The target is a bacterial methionyl-tRNA formyltransferase-like protein, or possibly one domain of it. Its binding site combines helices, strands and loops, with hydrophobic patches lying beside charged side chains.

Target sequence: MNLVEKIRQATQRIDGRYFDLPVAGREPIKRERAYCYELYHQLRLIFGDMRLTLTAEPDKRGHPDFDSHTGPNPDLILHLPGVHRYNAAVIEVECRPDLGHLKKDLKTLKLMQGIGYRRLILLLFGVDSVPWKKLIDATAAADLPLAEIVVLLHRTSGEEARLELPPNLA

The starting design is a helical minibinder of 63 residues: MDALLKYFRPEDREAVRRYFREGFAAAEAASGKSLEGNPDFIVQLVYDAQDEVWRRRRERARQ

A model of the two together, with the target as the first chain:
Amino acid sequence: MNLVEKIRQATQRIDGRYFDLPVAGREPIKRERAYCYELYHQLRLIFGDMRLTLTAEPDKRGHPDFDSHTGPNPDLILHLPGVHRYNAAVIEVECRPDLGHLKKDLKTLKLMQGIGYRRLILLLFGVDSVPWKKLIDATAAADLPLAEIVVLLHRTSGEEARLELPPNLA
Amino acid sequence: MDALLKYFRPEDREAVRRYFREGFAAAEAASGKSLEGNPDFIVQLVYDAQDEVWRRRRERARQ
């Protein structure tokens, strides 16, 4: 099963209403949480015969695998039924990829890597391009090599998120 | 493809180079043409190499 391809299919189905929150008399603002919940919904539809368990924003308190206050807080976790969870994926969703946000996202992915998650996914939505310099700096700060994560860029509704490779920066 | 190797840890680069070489050779044998310029194919090879890196990391962690 190609989990990344199914994630890309799900992103194509996310309507534009989930990219932005209308605010009366102002420019719409990006709503990461609304996007994540719709992504969860679309993933459930695509994995509908349930060979894969989804967990959105898992409750870390009382969970044996997470520290209640300092452990990772991933946006989505995918588990395979009947297989140890370390063969699954974690997705960090980001719509404002400044350096601080990216450092937080990559820190979470690094911690999940240490737990044993196979696919470490950074999904950027509602932006035109990957901010590669900032992302490279964030990966260095997190000690998570860039090639060990999956970078998806979902620019606008109606498109599939694209798999992105780092450019050859001089 | 060698430009992408720098984004892997040094200890993984030879294994990743092998996956790239074998992946291109297999695709060329199957299709009769080079896929070196095909970005979607290159992305798939990188993600296949990630699986090998993940498996090797698990083995190292057990030692």

All structures here are predicted, and each effect comes from comparing modelled interfaces, not from experiment. Every mutant is made from, and judged against, the best design so far, called the template. Substitutions are always in the binder.

A27G is predicted to be harmless. Neither the alanine in helix 2 nor its replacement makes steady contact with the target, and the template stays as it is.

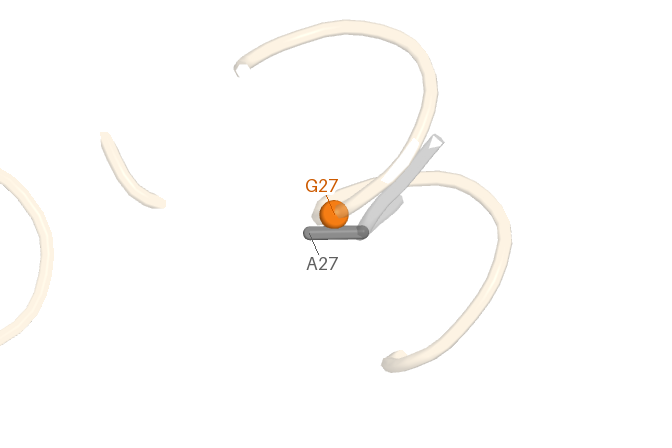
A27G, with no target residue near enough to draw; close-ups show the old side chain in gray, the new in orange and target residues in blue. In every panel, a dashed line is a polar contact in that particular model; the text follows the consensus of the predictions, so the two can differ.

D51V underperforms in silico. The aspartate in helix 3 forms salt bridges with target R118 and R119, and with valine the model finds no reliable binding arrangement. A hydrophobic side chain presumably leaves these arginines without their countercharge.

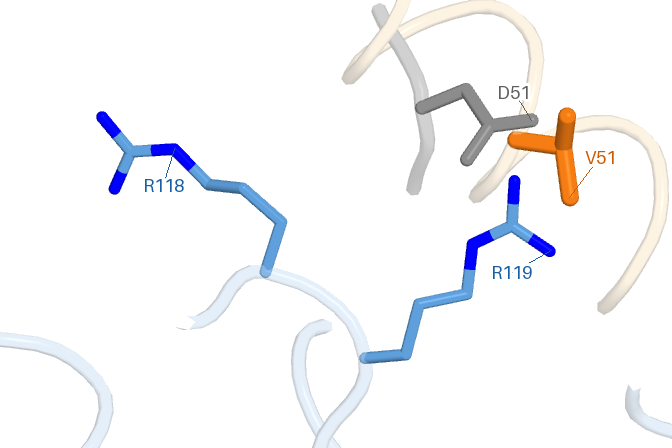
D51V with target R118 and R119.

Y7R is predicted to impair binding. The tyrosine in helix 1 rests on target L146, A147 and P166, and its backbone hydrogen-bonds to that of A147. The mutant cannot be placed with confidence, probably because a flexible, charged side chain suits this nonpolar patch poorly.

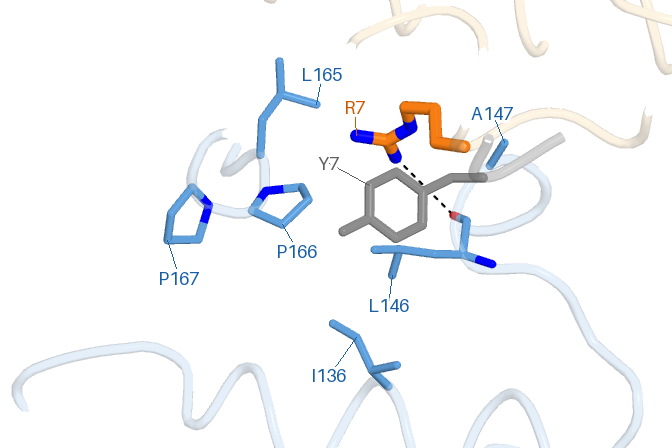
Y7R with target I136, L146, A147 and L165 to P167.

F8Y is more likely to bind, by the model, and becomes the template. Both rings pack against target A147 from the loop after helix 1. The added hydroxyl has no evident partner on the target, so the contacts leave the gain unexplained.

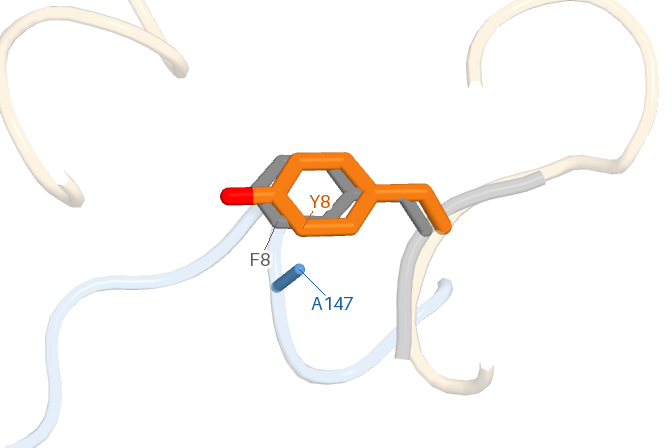
F8Y with target A147.

R9M is predicted to be very harmful. The loop arginine forms salt bridges with target D143 and E148, hydrogen-bonds to the D143 backbone and lies against P145. Methionine offers similar reach without the charge, and the complex becomes uncertain. Pairing with the acids apparently outweighs any repulsion from nearby target K110.

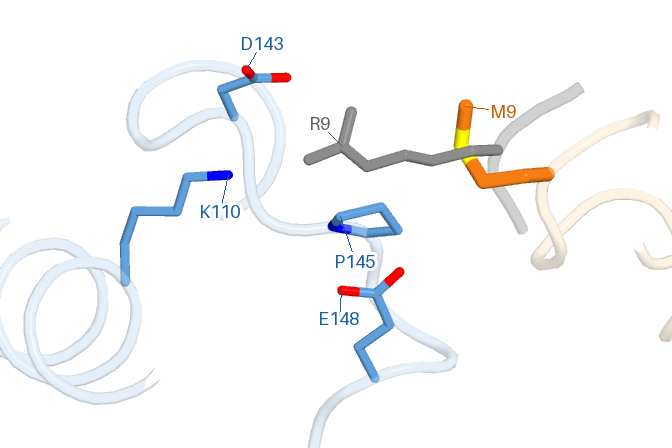
R9M with target K110, D143, P145 and E148.

Y47R performs about as well as the template in silico and is not kept. The tyrosine in helix 3 covers target V150 and L163; arginine retains L163 and trades V150 for a salt bridge with target E5. The new ion pair may offset the lost packing.

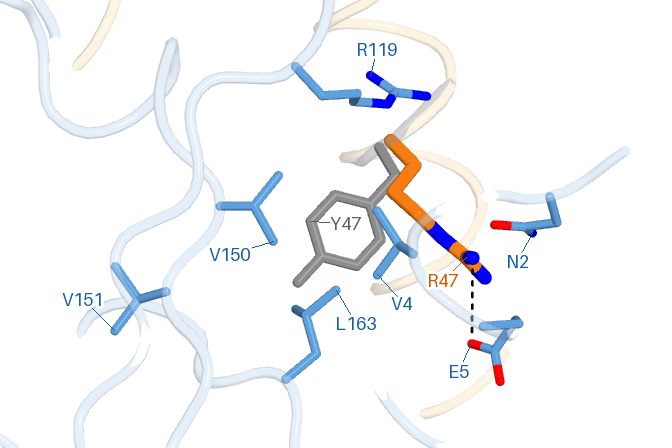
Y47R with target residues including E5, V150 and L163.

P39E is predicted to improve binding and is carried forward. Neither residue at this helix 3 position touches the target steadily. Elsewhere, binder V53 and R57 gain packing on target E148 and Q113, respectively, while binder Q50 loses contacts with target R119 and A147. The same shifts accompanied Y47R without benefit, so they are a weak explanation. Glutamate might instead suit the helix better than proline does.

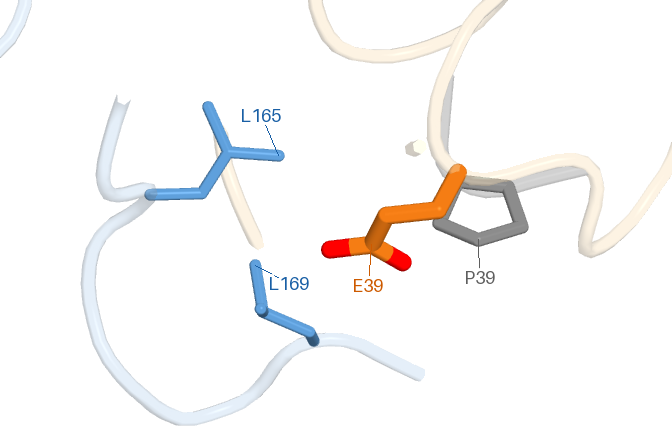
P39E with target L165 and L169.

Y7F+W54L underperforms badly in silico. Phenylalanine keeps the nonpolar contacts of Y7 and adds target I136, but loses a hydrogen bond that the tyrosine now makes to the backbone of target P167. In helix 3, leucine keeps the tryptophan's contact with target R118 but not with Y86. The packing by binder V53 and R57 also disappears. Either substitution, or both, could be responsible.

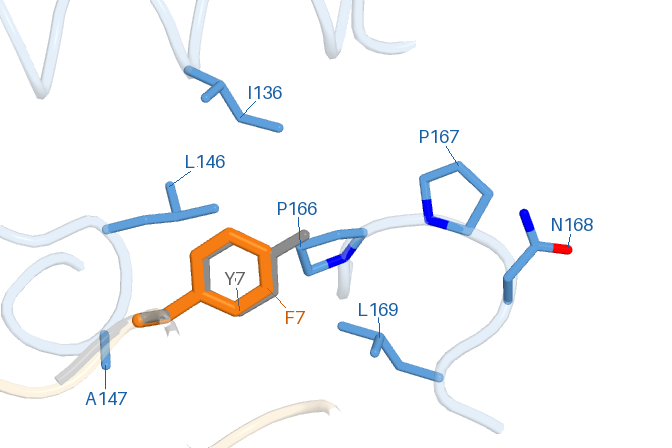
Y7F with target residues including I136, L146, A147, P166 and P167.

F20L+R58A is less likely to bind, by the model. Position 20 in helix 2 has no lasting target contact in either form, whereas alanine in helix 3 gives up the hydrogen bond and packing of R58 with target Y86. Binder Y7 and R9 lose their hydrogen bonds to the target backbone, and new contacts, including a salt bridge from binder D40 to target R162, evidently do not compensate. The loss cannot be assigned to one substitution.

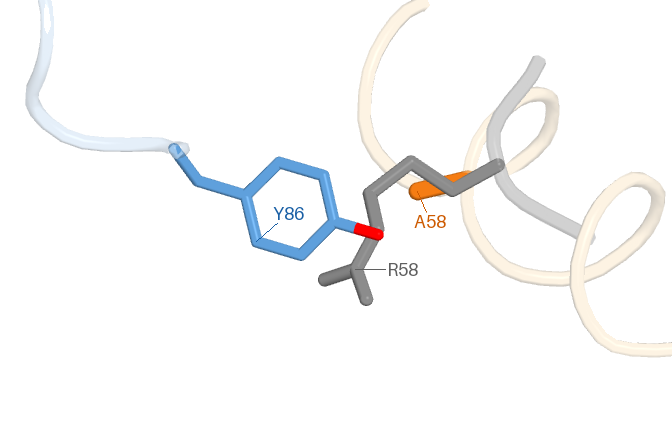
R58A with target Y86, the old binder laid onto the new pose.

I42Y+R58Y is predicted to impair binding severely. In helix 3, I42 only grazes target L165, while R58 engages target Y86; neither tyrosine finds a steady partner. Binder V53 and R57 lose packing too, although Q50 regains target A147. Added aromatic bulk seems to buy no interface here, but the two effects are not separated.

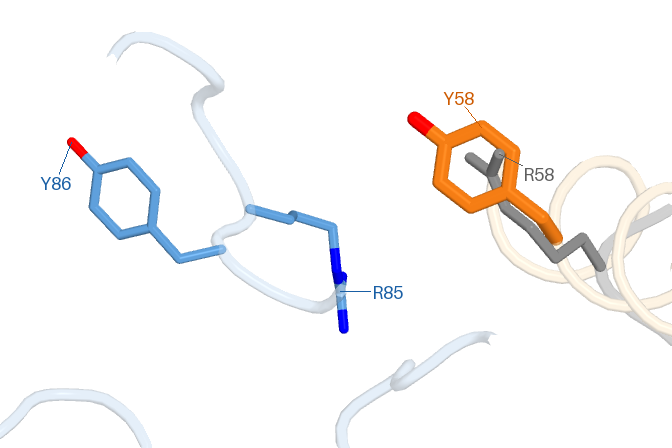
R58Y with target R85 and Y86.

Y7K is predicted to be strongly harmful. Lysine replaces the ring that sits on target L146, A147 and P166, and no dependable complex emerges. As with arginine, the likely cause is a charge placed on a hydrophobic surface.

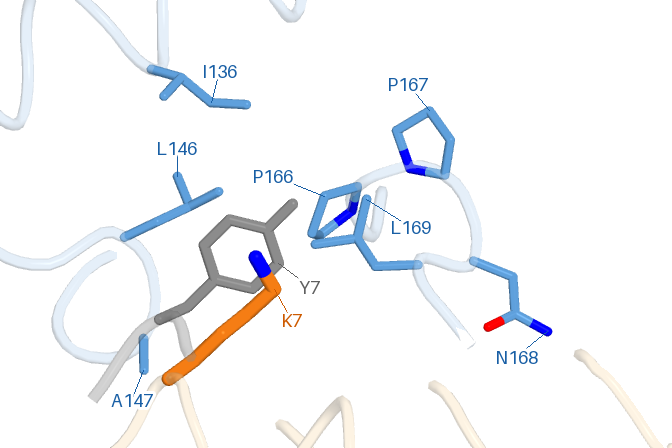
Y7K with target residues including L146, A147, P166 and P167.

A3G leaves predicted binding essentially unchanged and is not adopted. The alanine in helix 1 leans on target N168, which glycine merely brushes, suggesting that this contact contributes little.

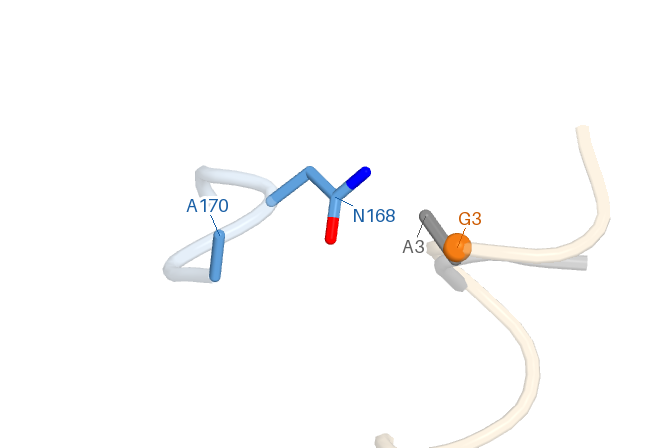
A3G with target N168 and A170.

Y19F+W54R outperforms the template in silico and replaces it. Position 19 in helix 2 has no steady target contact before or after. Arginine at 54 keeps the packing on target R118, gives up Y86 and hydrogen-bonds to the backbone of target G116. Binder V53, R57 and R58 lose packing, while binder Q44, Y47 and Q50 gain contacts with target N2, V4 and R119, respectively. Helix 3 may be settling differently, though neither substitution can be credited alone.

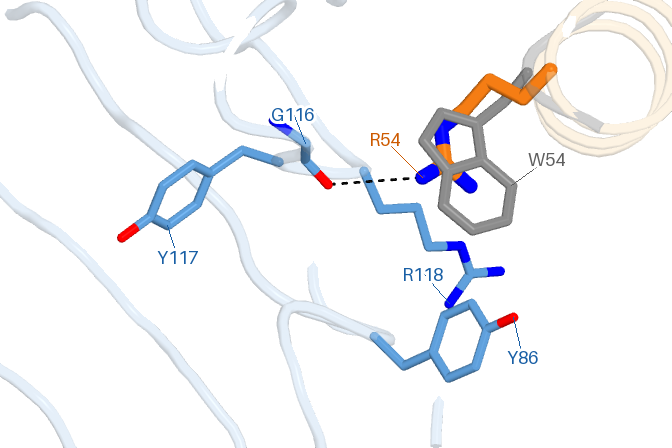
W54R with target Y86, G116, Y117 and R118.

V43A is predicted to be helpful and joins the template. The valine in helix 3 packs on target L163 and L165, while alanine just skims L163, and binder V46 also lets go of L165. In exchange, binder Y47 gains packing on target N2, a hydrogen bond to E5 and a backbone hydrogen bond to R119. The smaller side chain plausibly lets the helix seat Y47 more closely.

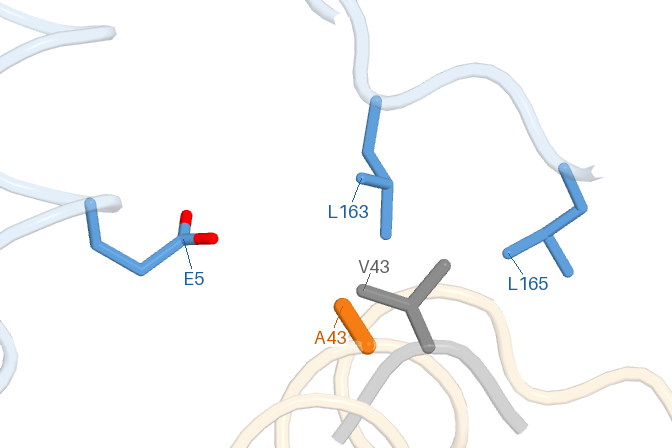
V43A with target E5, L163 and L165.

Y8F is far less likely to bind, by the model. This reversal removes only the hydroxyl from the ring lying on target A147, yet the binder no longer has a well-defined position. The result agrees with the earlier preference for tyrosine, though the contacts again supply no reason.

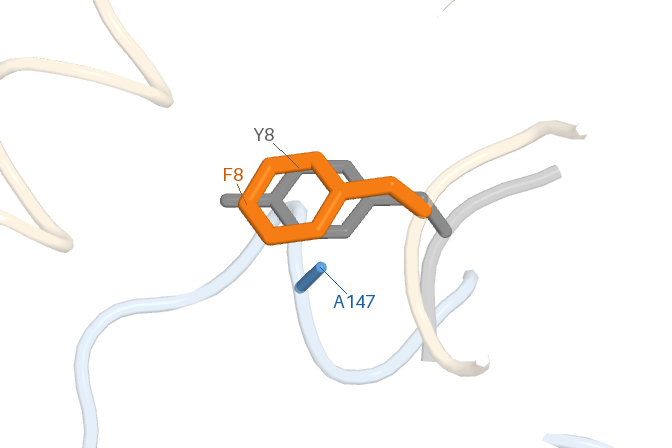
Y8F with target A147.

Y47I is predicted to be neutral, so the template stands. Isoleucine keeps target V4 and L163 but sheds the tyrosine's contacts with N2, E5, R119 and V150. Binder V46 returns to target L165, and binder R9 loses its salt bridge with target E148. Such tolerance suggests that the extra contacts of Y47 are replaceable, and that they may not be the whole explanation for V43A.

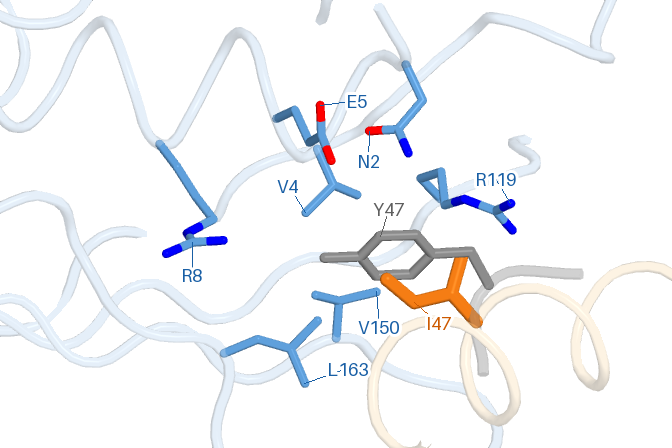
Y47I with target residues including V4, E5, V150 and L163.

The best design overall carries F8Y+Y19F+P39E+V43A+W54R. It far outperforms the starting design in silico, and its interface is predicted with confidence.

Final sequence: MDALLKYYRPEDREAVRRFFREGFAAAEAASGKSLEGNEDFIAQLVYDAQDEVRRRRRERARQ

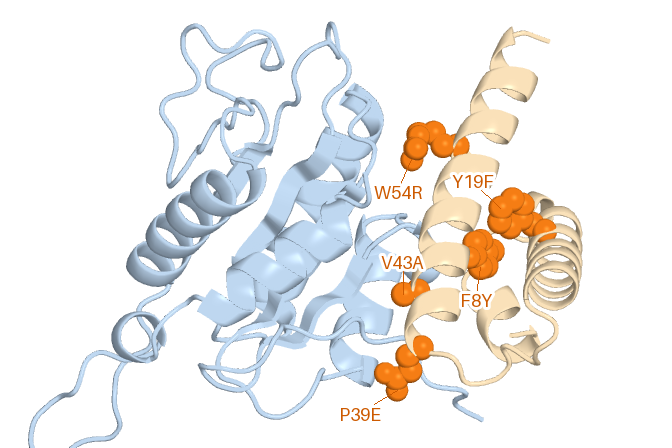
The final complex, with the target in pale blue, the binder in pale orange and side chains that differ from the start as orange spheres.

Against this target, the predictions favor an interface carried by binder positions 7 to 9 and one face of helix 3. They favor tyrosine at 7, over the nonpolar patch of target I136, L146, A147 and P166; tyrosine at 8, against target A147; and arginine at 9, paired with target D143 and E148. On helix 3 they favor aspartate at 51, facing target R118 and R119, a small side chain at 43, beside target L163, and glutamate over proline at 39. Arginine at 54 and phenylalanine at 19 are supported only as a pair. Binder Q50 and R57 add polar contacts around target E148 but are untested, while position 47 accepts tyrosine, arginine or isoleucine.

The predictions disfavor a positive charge at 7, phenylalanine at 8, and hydrophobic replacements for the salt-bridging residues at 9 and 51. Replacing binder R58 also warrants caution, although that evidence comes only from double mutants.